The starting design was a helical minibinder of 77 residues, modelled against a MoaD/ThiS family protein from a Dehalococcoidia bacterium.

Target sequence: MMPPGIASRSCPSPRVAWWRSSTTCSSPVATVLIPSPLRSLCAGAATLEVAGATLGEVLRAIDVRCPGFYERAVEGGQVRPELSIALNGHAFRYGLTEPIAPNDEVTIVPAIGGG

Starting design: SEEMEMIKKVYDKAKKLFPPKSEEEFGYMNIIVYLFVESVSDYSDKMVDKLAEKVVKAVKLAIKTGNLKGALKILNQ

Here is the predicted structure of the unmutated complex.
Amino acid sequence: MMPPGIASRSCPSPRVAWWRSSTTCSSPVATVLIPSPLRSLCAGAATLEVAGATLGEVLRAIDVRCPGFYERAVEGGQVRPELSIALNGHAFRYGLTEPIAPNDEVTIVPAIGGG
Amino acid sequence: SEEMEMIKKVYDKAKKLFPPKSEEEFGYMNIIVYLFVESVSDYSDKMVDKLAEKVVKAVKLAIKTGNLKGALKILNQ
Repeated sequence: MMPPGIASRSCPSPRVAWWRSSTTCSSPVATVLIPSPLRSLCAGAATLEVAGATLGEVLRAIDVRCPGFYERAVEGGQVRPELSIALNGHAFRYGLTEPIAPNDEVTIVPAIGGG
Repeated sequence: SEEMEMIKKVYDKAKKLFPPKSEEEFGYMNIIVYLFVESVSDYSDKMVDKLAEKVVKAVKLAIKTGNLKGALKILNQ
């Protein structure tokens, strides 16, 4: 008995950061730029494609693949002030309930000077 | 790391040229500095000055348009 195939995605992941390439493949996932200080949690990956209907779900999905990521990104039900986030190129202090659509692009970087 | 030191140098110079006045302006500057430094391999002090000026131009454009994407092209000008 075989479980149904829920991971039948024929579309390859983008090979470069979203800002360097205009080519994306339609898929049910968001593309997330992982900040360089946290890439070691993700085996060095600079980007990930993860599923999630909200920013909080996306961050949880990253944590599954990169253990420890959520704790470093979220504190007290909020994105840590040490992170800056852009959603589809728009920088804002997004909450964890922010809707994330398929093919959304999320950029996460640590604050350099704390603001 | 050498990259993180470059990021801080570029950020400090860009902040002096264009001090951010809002969370939105800080957010754009943080993101743009990381992306610009990540995309170059020259970490000389001359490149710091060059990137800082480009960062300021890109931040101003990102604020005006409400989006990073057009602003990121300034790196290649």

The binder's second helix lay across the target's strands, with Ile31 against target Ser84, Ala86 and Val109. From the first helix, Ile7 and Tyr11 met Ile112 in the target's C-terminal tail. The fourth helix and the loop before it reached the target loop around Gly89 and formed a salt bridge to target Glu105.

All structures and binding outcomes described here were computed, and none was measured. Each step made one mutation in the template, the best binder up to that point, and was compared with it.

## Step 1: I31Y

I31Y, in the second helix, was predicted to weaken binding greatly. Ile31 had packed against target Ser84, Ala86 and Val109, whereas the tyrosine variant could not be placed on the target with confidence. A large ring probably did not fit where a compact aliphatic group had met the strands.

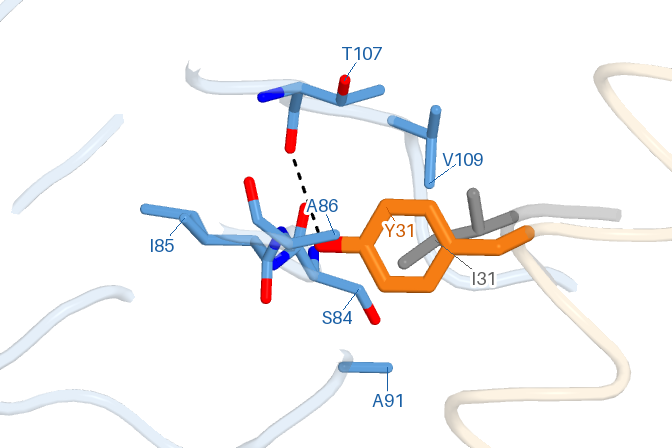
I31Y near target Ser84, Ala86 and Val109, with the old side chain in gray, the new one in orange and target residues in blue. The close-ups each come from a single predicted structure, whose polar contacts are dashed; the description keeps to bonds found in a majority of the models.

## Step 2: Y34N

With Y34N, one turn along the same helix, predicted affinity increased. Tyr34 had rested on target Val109, Pro110 and Ile112. Asn34 still touched Val109 and Pro110 and added a hydrogen bond to the Pro110 backbone. Binder Met4 also reached Pro110, while binder Val33 left Ile112. A small amide may suit this spot because it can pair with exposed main chain. This variant became the template.

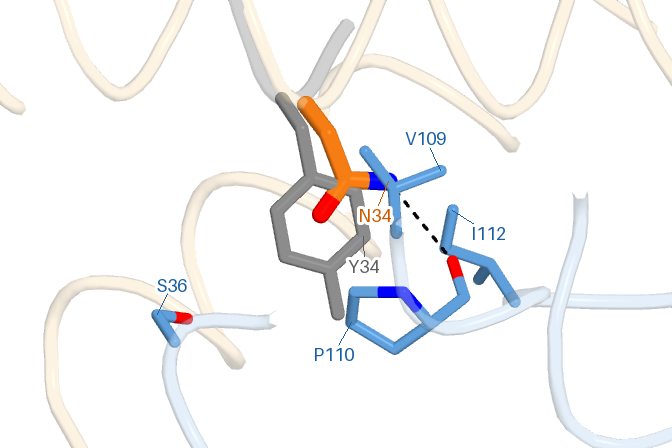
Y34N beside target Val109, Pro110 and Ile112.

## Step 3: K69T

K69T, in the fourth helix, was predicted to be harmless. Lys69 had touched target Gly89 and formed a salt bridge with Glu105, while threonine made no lasting contact. The ion pair apparently contributed little, as is common where water competes for charges. With nothing gained, the template kept its lysine.

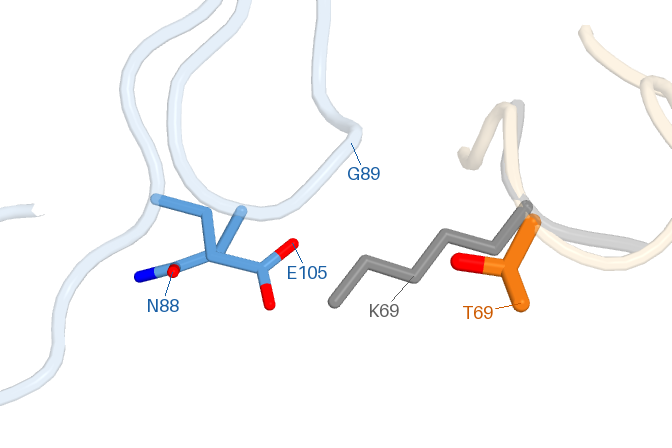
K69T near target Asn88, Gly89 and Glu105.

## Step 4: F26L

The F26L variant ranked far lower. Phe26, in the second helix, had lain against Gly115 at the target's very end, and leucine lost this hold. Binder Asn67 and Leu68 also lost hydrogen bonds to the backbone of target Asn88 and Gly89. Glycines leave their peptide units exposed, and a flat ring may cover these better than a branched chain can.

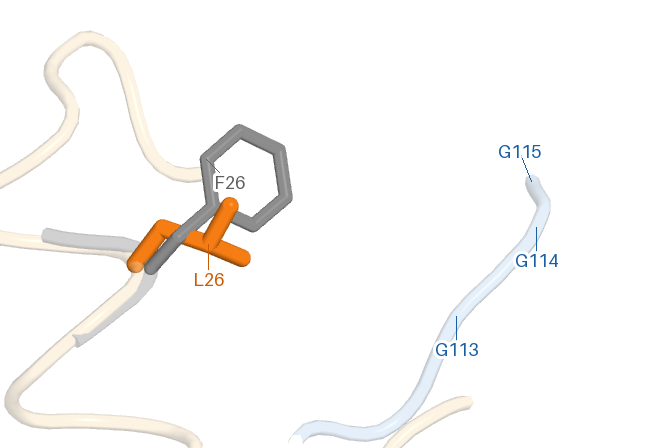
F26L beside target Gly113, Gly114 and Gly115.

## Step 5: I31L

Predicted affinity decreased sharply with I31L. Leucine kept isoleucine's contacts with target Ala86 and Val109 and even reached Thr107. However, binder Tyr28 lost its hydrogen bonds to target His90 and Ala91, and binder Asn30 its bond to Ser84, although both found other backbone partners. Moving a branch point may have been enough to reseat the helix. Together with the tyrosine result, this suggested a site that is particular about shape.

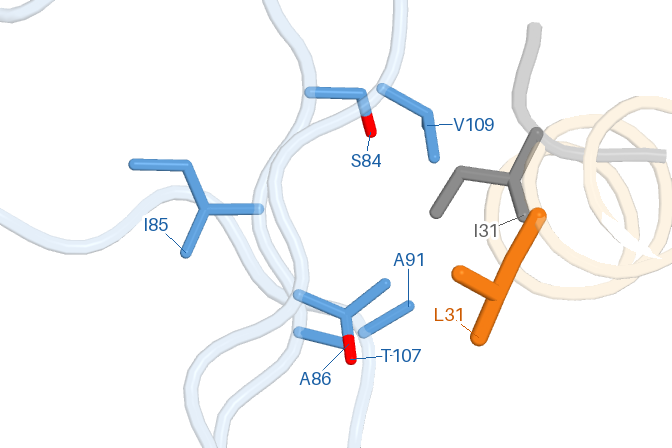
I31L among target Ala86, Thr107 and Val109.

## Step 6: E23L

E23L, early in the second helix, was predicted to be very harmful. Glu23 had only grazed target Arg93, and leucine had no stable partner. Elsewhere, binder Tyr28 and Gly66 lost their hydrogen bonds to the target's His90–Ala91 stretch. Glutamate may have offered a longer-range attraction to the arginine or steadied the start of the helix, but its slight contact did not explain so large a loss.

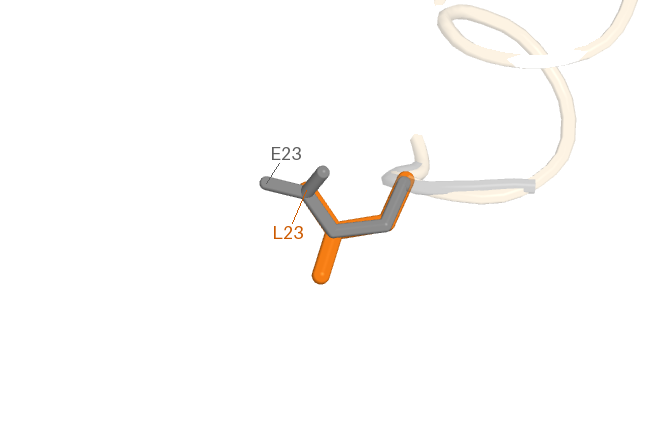
E23L, with the old binder laid onto the new pose and no target residue near enough to be drawn.

## Step 7: Y28V

Y28V, in the second helix, was predicted to weaken binding substantially. Tyr28 had packed on target Ala91 and hydrogen-bonded to its backbone and to His90. Valine, short and nonpolar, only brushed Ala91. The binder shifted, and its Gly66 and Asn67 came away from the same target loop, suggesting that tyrosine had helped anchor this side of the interface.

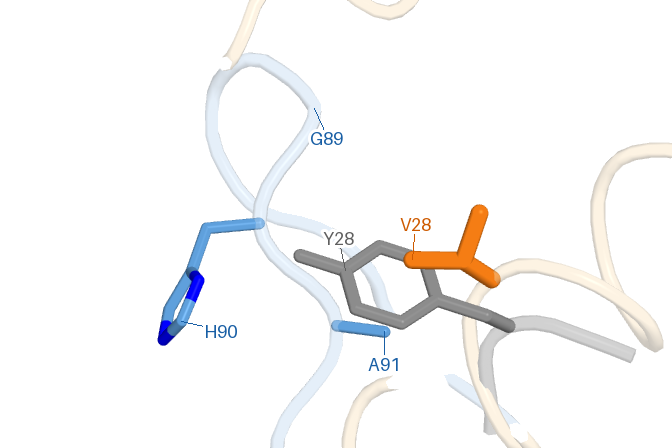
Y28V facing target Gly89, His90 and Ala91.

## Step 8: K15E

The K15E variant, changed in the first helix, ranked higher. Neither lysine nor glutamate made a persistent contact with the target, so the effect was probably indirect. Binder Phe26 now packed on target Gly113, Asn30 bonded to that glycine's backbone, and Tyr28 bonded to the backbone of target Gly89. In exchange, Tyr28 gave up target His90, Asn30 lost its bond to Ser84, and Asn34 stopped packing on Pro110.

The charge reversal may have altered how the binder's helices settled around the tail, though the contacts did not establish a cause. K15E joined Y34N in the template.

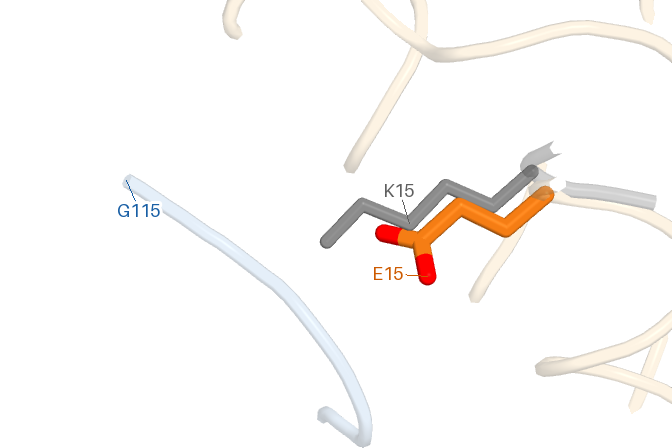
K15E with target Gly115.

## Step 9: Y28N

Y28N brought a large decrease in predicted affinity. In the new template, Tyr28 bonded to the backbone of target Gly89 and Ala91 and packed on Ala91, which asparagine scarcely reached. Binder Met4, Lys8 and Tyr11 also lost contacts with target Pro37, Ile112 and Gly113, respectively. Polarity alone was apparently no substitute for tyrosine's length and surface.

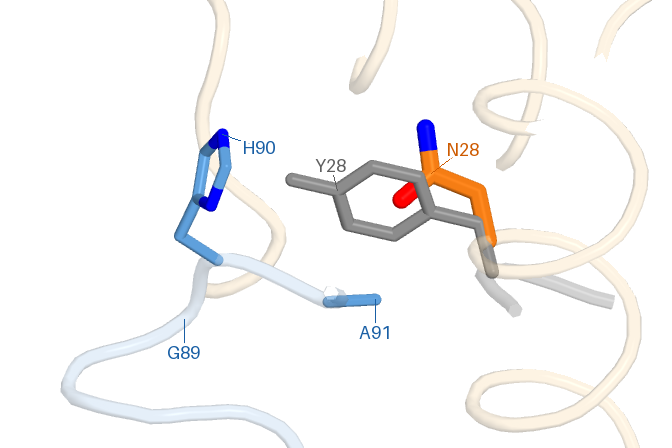
Y28N near target Gly89, His90 and Ala91.

## Step 10: Y28H

Y28H also ranked far below the template. Histidine preserved the packing on target Ala91 but made neither of the backbone hydrogen bonds, and binder Lys8 left target Ile112. Valine, asparagine and histidine are all shorter than tyrosine, so the position seemed to need both a ring and the reach to bond with the loop.

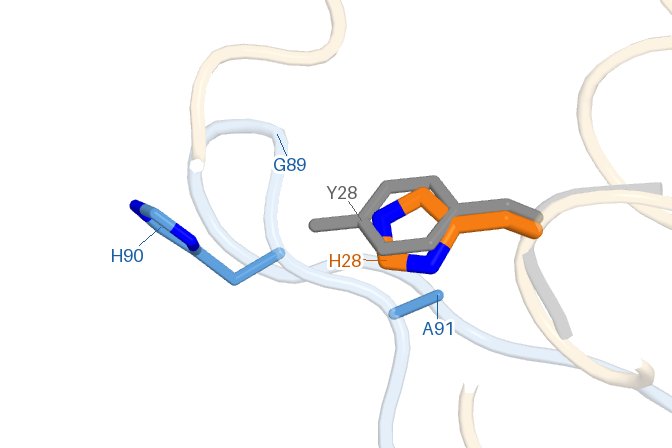
Y28H against target Gly89, His90 and Ala91.

## Step 11: L35Y

L35Y, in the second helix, was predicted to be strongly harmful. Leu35 had made only light contact with target Leu33 and Thr107, and tyrosine held on to neither. Binder Ile31 lost its packing on target Ser84 and Ile85, and Asn30 its bond to Gly113. The added bulk may have disturbed the seating of these neighbours.

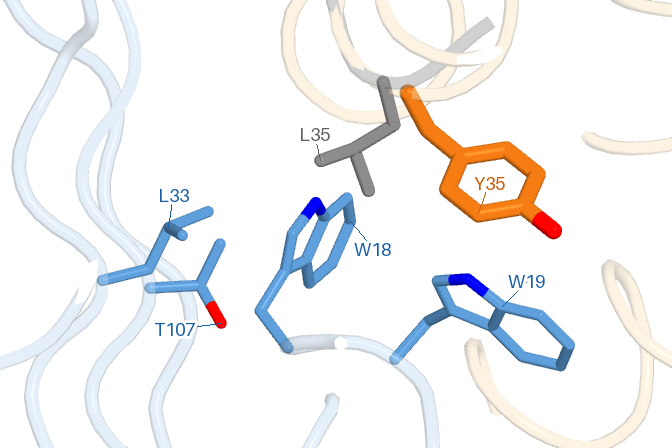
L35Y near target Trp18, Trp19, Leu33 and Thr107.

## Step 12: Y11L

Predicted affinity decreased markedly with Y11L in the first helix. Leucine touched target Ile112 and Gly113 just as tyrosine had, so the immediate partners did not explain the result. Farther off, binder Tyr28 and Asn30 lost their bonds to the backbone of target Gly89 and Gly113. The broader ring may have helped hold the tail in a suitable position.

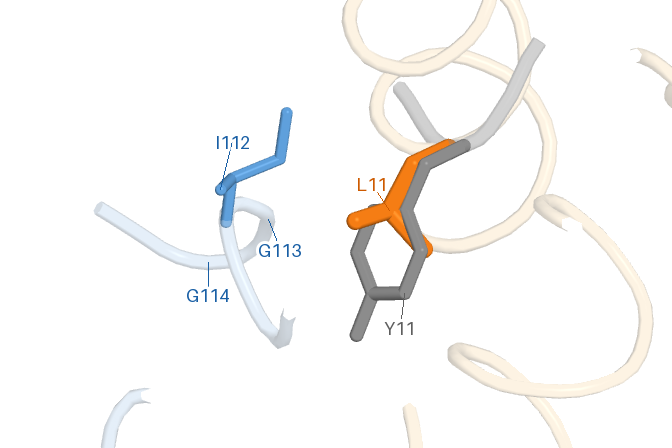
Y11L alongside target Ile112, Gly113 and Gly114.

## Step 13: I7F

I7F, also in the first helix, ranked lower. Both side chains packed on target Ile112, but with phenylalanine, binder Met4 lost target Pro37 and Pro110, and binder Lys8 lost Ile112. The larger group perhaps pushed this end of the helix away, a cost that new contacts from binder Asn34 and Asn67 did not repay.

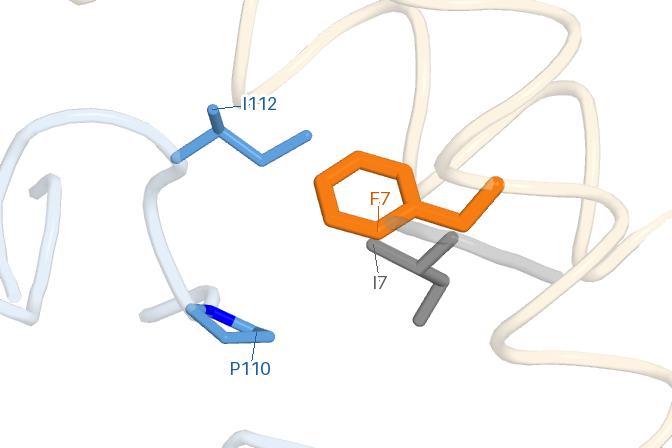
I7F next to target Pro110 and Ile112.

## Step 14: N34I

N34I was predicted to weaken binding severely. Isoleucine spread over target Pro37, Val109, Pro110 and Ile112, but asparagine's hydrogen bond to the Pro110 backbone was gone. Binder Met4, Lys8 and Phe26 also lost contacts along the tail. Since asparagine had outranked tyrosine too, a small polar group that bonds to main chain seemed more valuable here than wider hydrophobic contact.

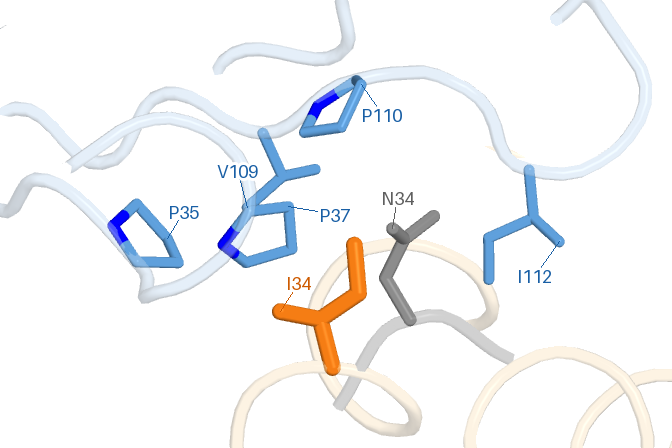
N34I among target Pro37, Val109, Pro110 and Ile112.

## Step 15: E38H

E38H, in the second helix, left predicted affinity about the same. Glu38 had formed a salt bridge with target Arg39, which histidine only skimmed. Either that pair mattered little or other adjustments, such as binder Ile31 reaching target Ala91, offset its loss. The mutation was not carried forward.

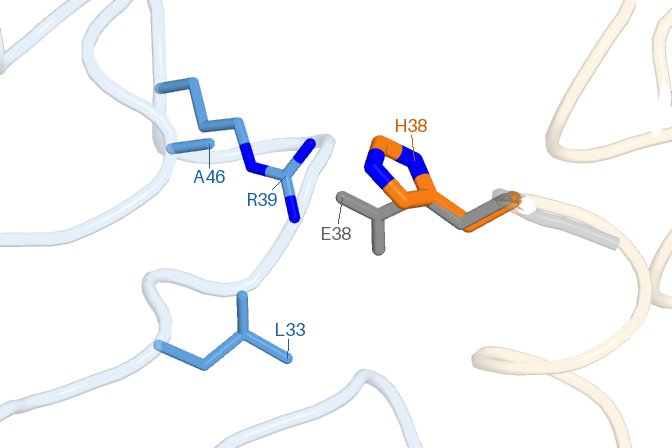
E38H near target Leu33, Arg39 and Ala46.

## Step 16: K69H

The K69H variant ranked level with the template, which stayed unchanged. Histidine replaced the salt bridge to target Glu105 with a hydrogen bond to the same residue. As threonine had been tolerated with no steady contact at all, the position appeared to ask little of its side chain.

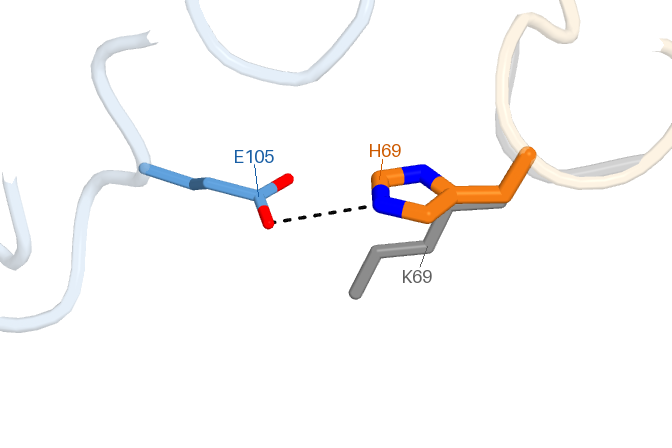
K69H opposite target Glu105.

## Step 17: L68Q

L68Q, in the fourth helix, was predicted to be harmless but offered no gain, so leucine stayed. Glutamine packed on target Gly89 as leucine had and added a hydrogen bond between the two backbones. Binder Tyr28 traded its bond to Gly89 for one to His90, and Lys69 lost its salt bridge. Main-chain bonding requires no particular side chain, which may account for the tolerance.

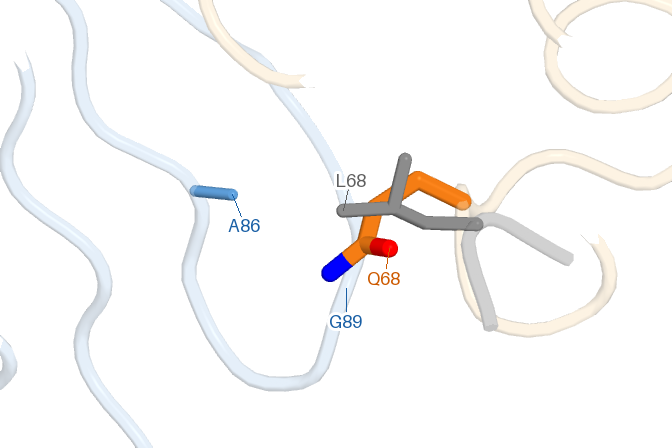
L68Q beside target Ala86 and Gly89.

## Step 18: N30F

N30F, in the second helix, was predicted to be highly harmful. Asn30 had nestled against target Ser84 and Ala111 while bonding to the backbone of Ile112 and Gly113. With phenylalanine, no reliable binding arrangement emerged. The ring could not reproduce an amide's hydrogen bonds and was probably too large for the space.

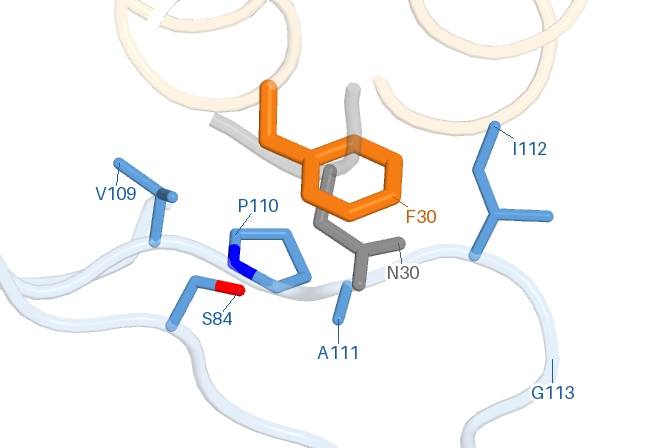
N30F among target Ser84, Ala111, Ile112 and Gly113.

## The resulting design

The best design overall carried Y34N and K15E. It ranked far higher than the starting design, and its interface was predicted with confidence.

Final design: SEEMEMIKKVYDKAEKLFPPKSEEEFGYMNIIVNLFVESVSDYSDKMVDKLAEKVVKAVKLAIKTGNLKGALKILNQ

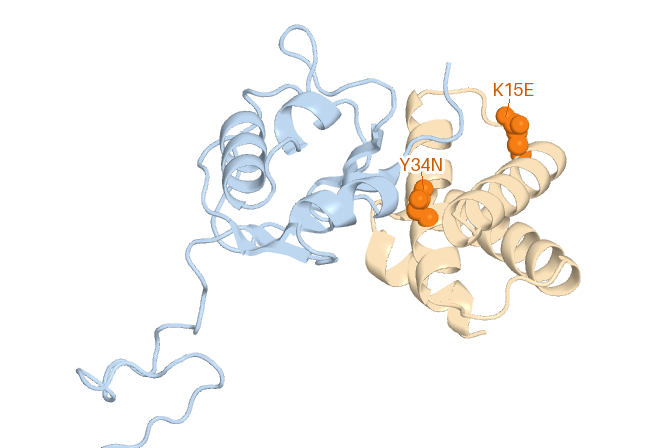
The final complex, with the target in pale blue, the binder in pale orange and the side chains that differ from the start as orange spheres.

## What this target wants

The predictions favored a binder that fits closely over the target's strands and bonds to exposed backbone on either side. The second helix carried most of this interface. Isoleucine at binder position 31 suited the patch around target Ala86 and Val109, asparagines at 30 and 34 paired with the tail's main chain, and tyrosine at 28 reached the Gly89–Ala91 loop. Binder Phe26 and Tyr11 laid rings against the glycine-rich tail, while Ile7 supplied compact packing on target Ile112.

The models also preferred glutamate at binder positions 15 and 23, for reasons that direct contacts left unclear. Positions 38, 68 and 69 accepted the polar replacements tried, and neither salt bridge appeared essential on its own.

The changes to avoid, by these predictions, were added bulk at 7, 30, 31 and 35, smaller replacements for the aromatic residues at 11, 26 and 28, and hydrophobic side chains in place of the backbone-binding asparagines. Even leucine for isoleucine at 31 was disfavored, although it touched more of the strand surface.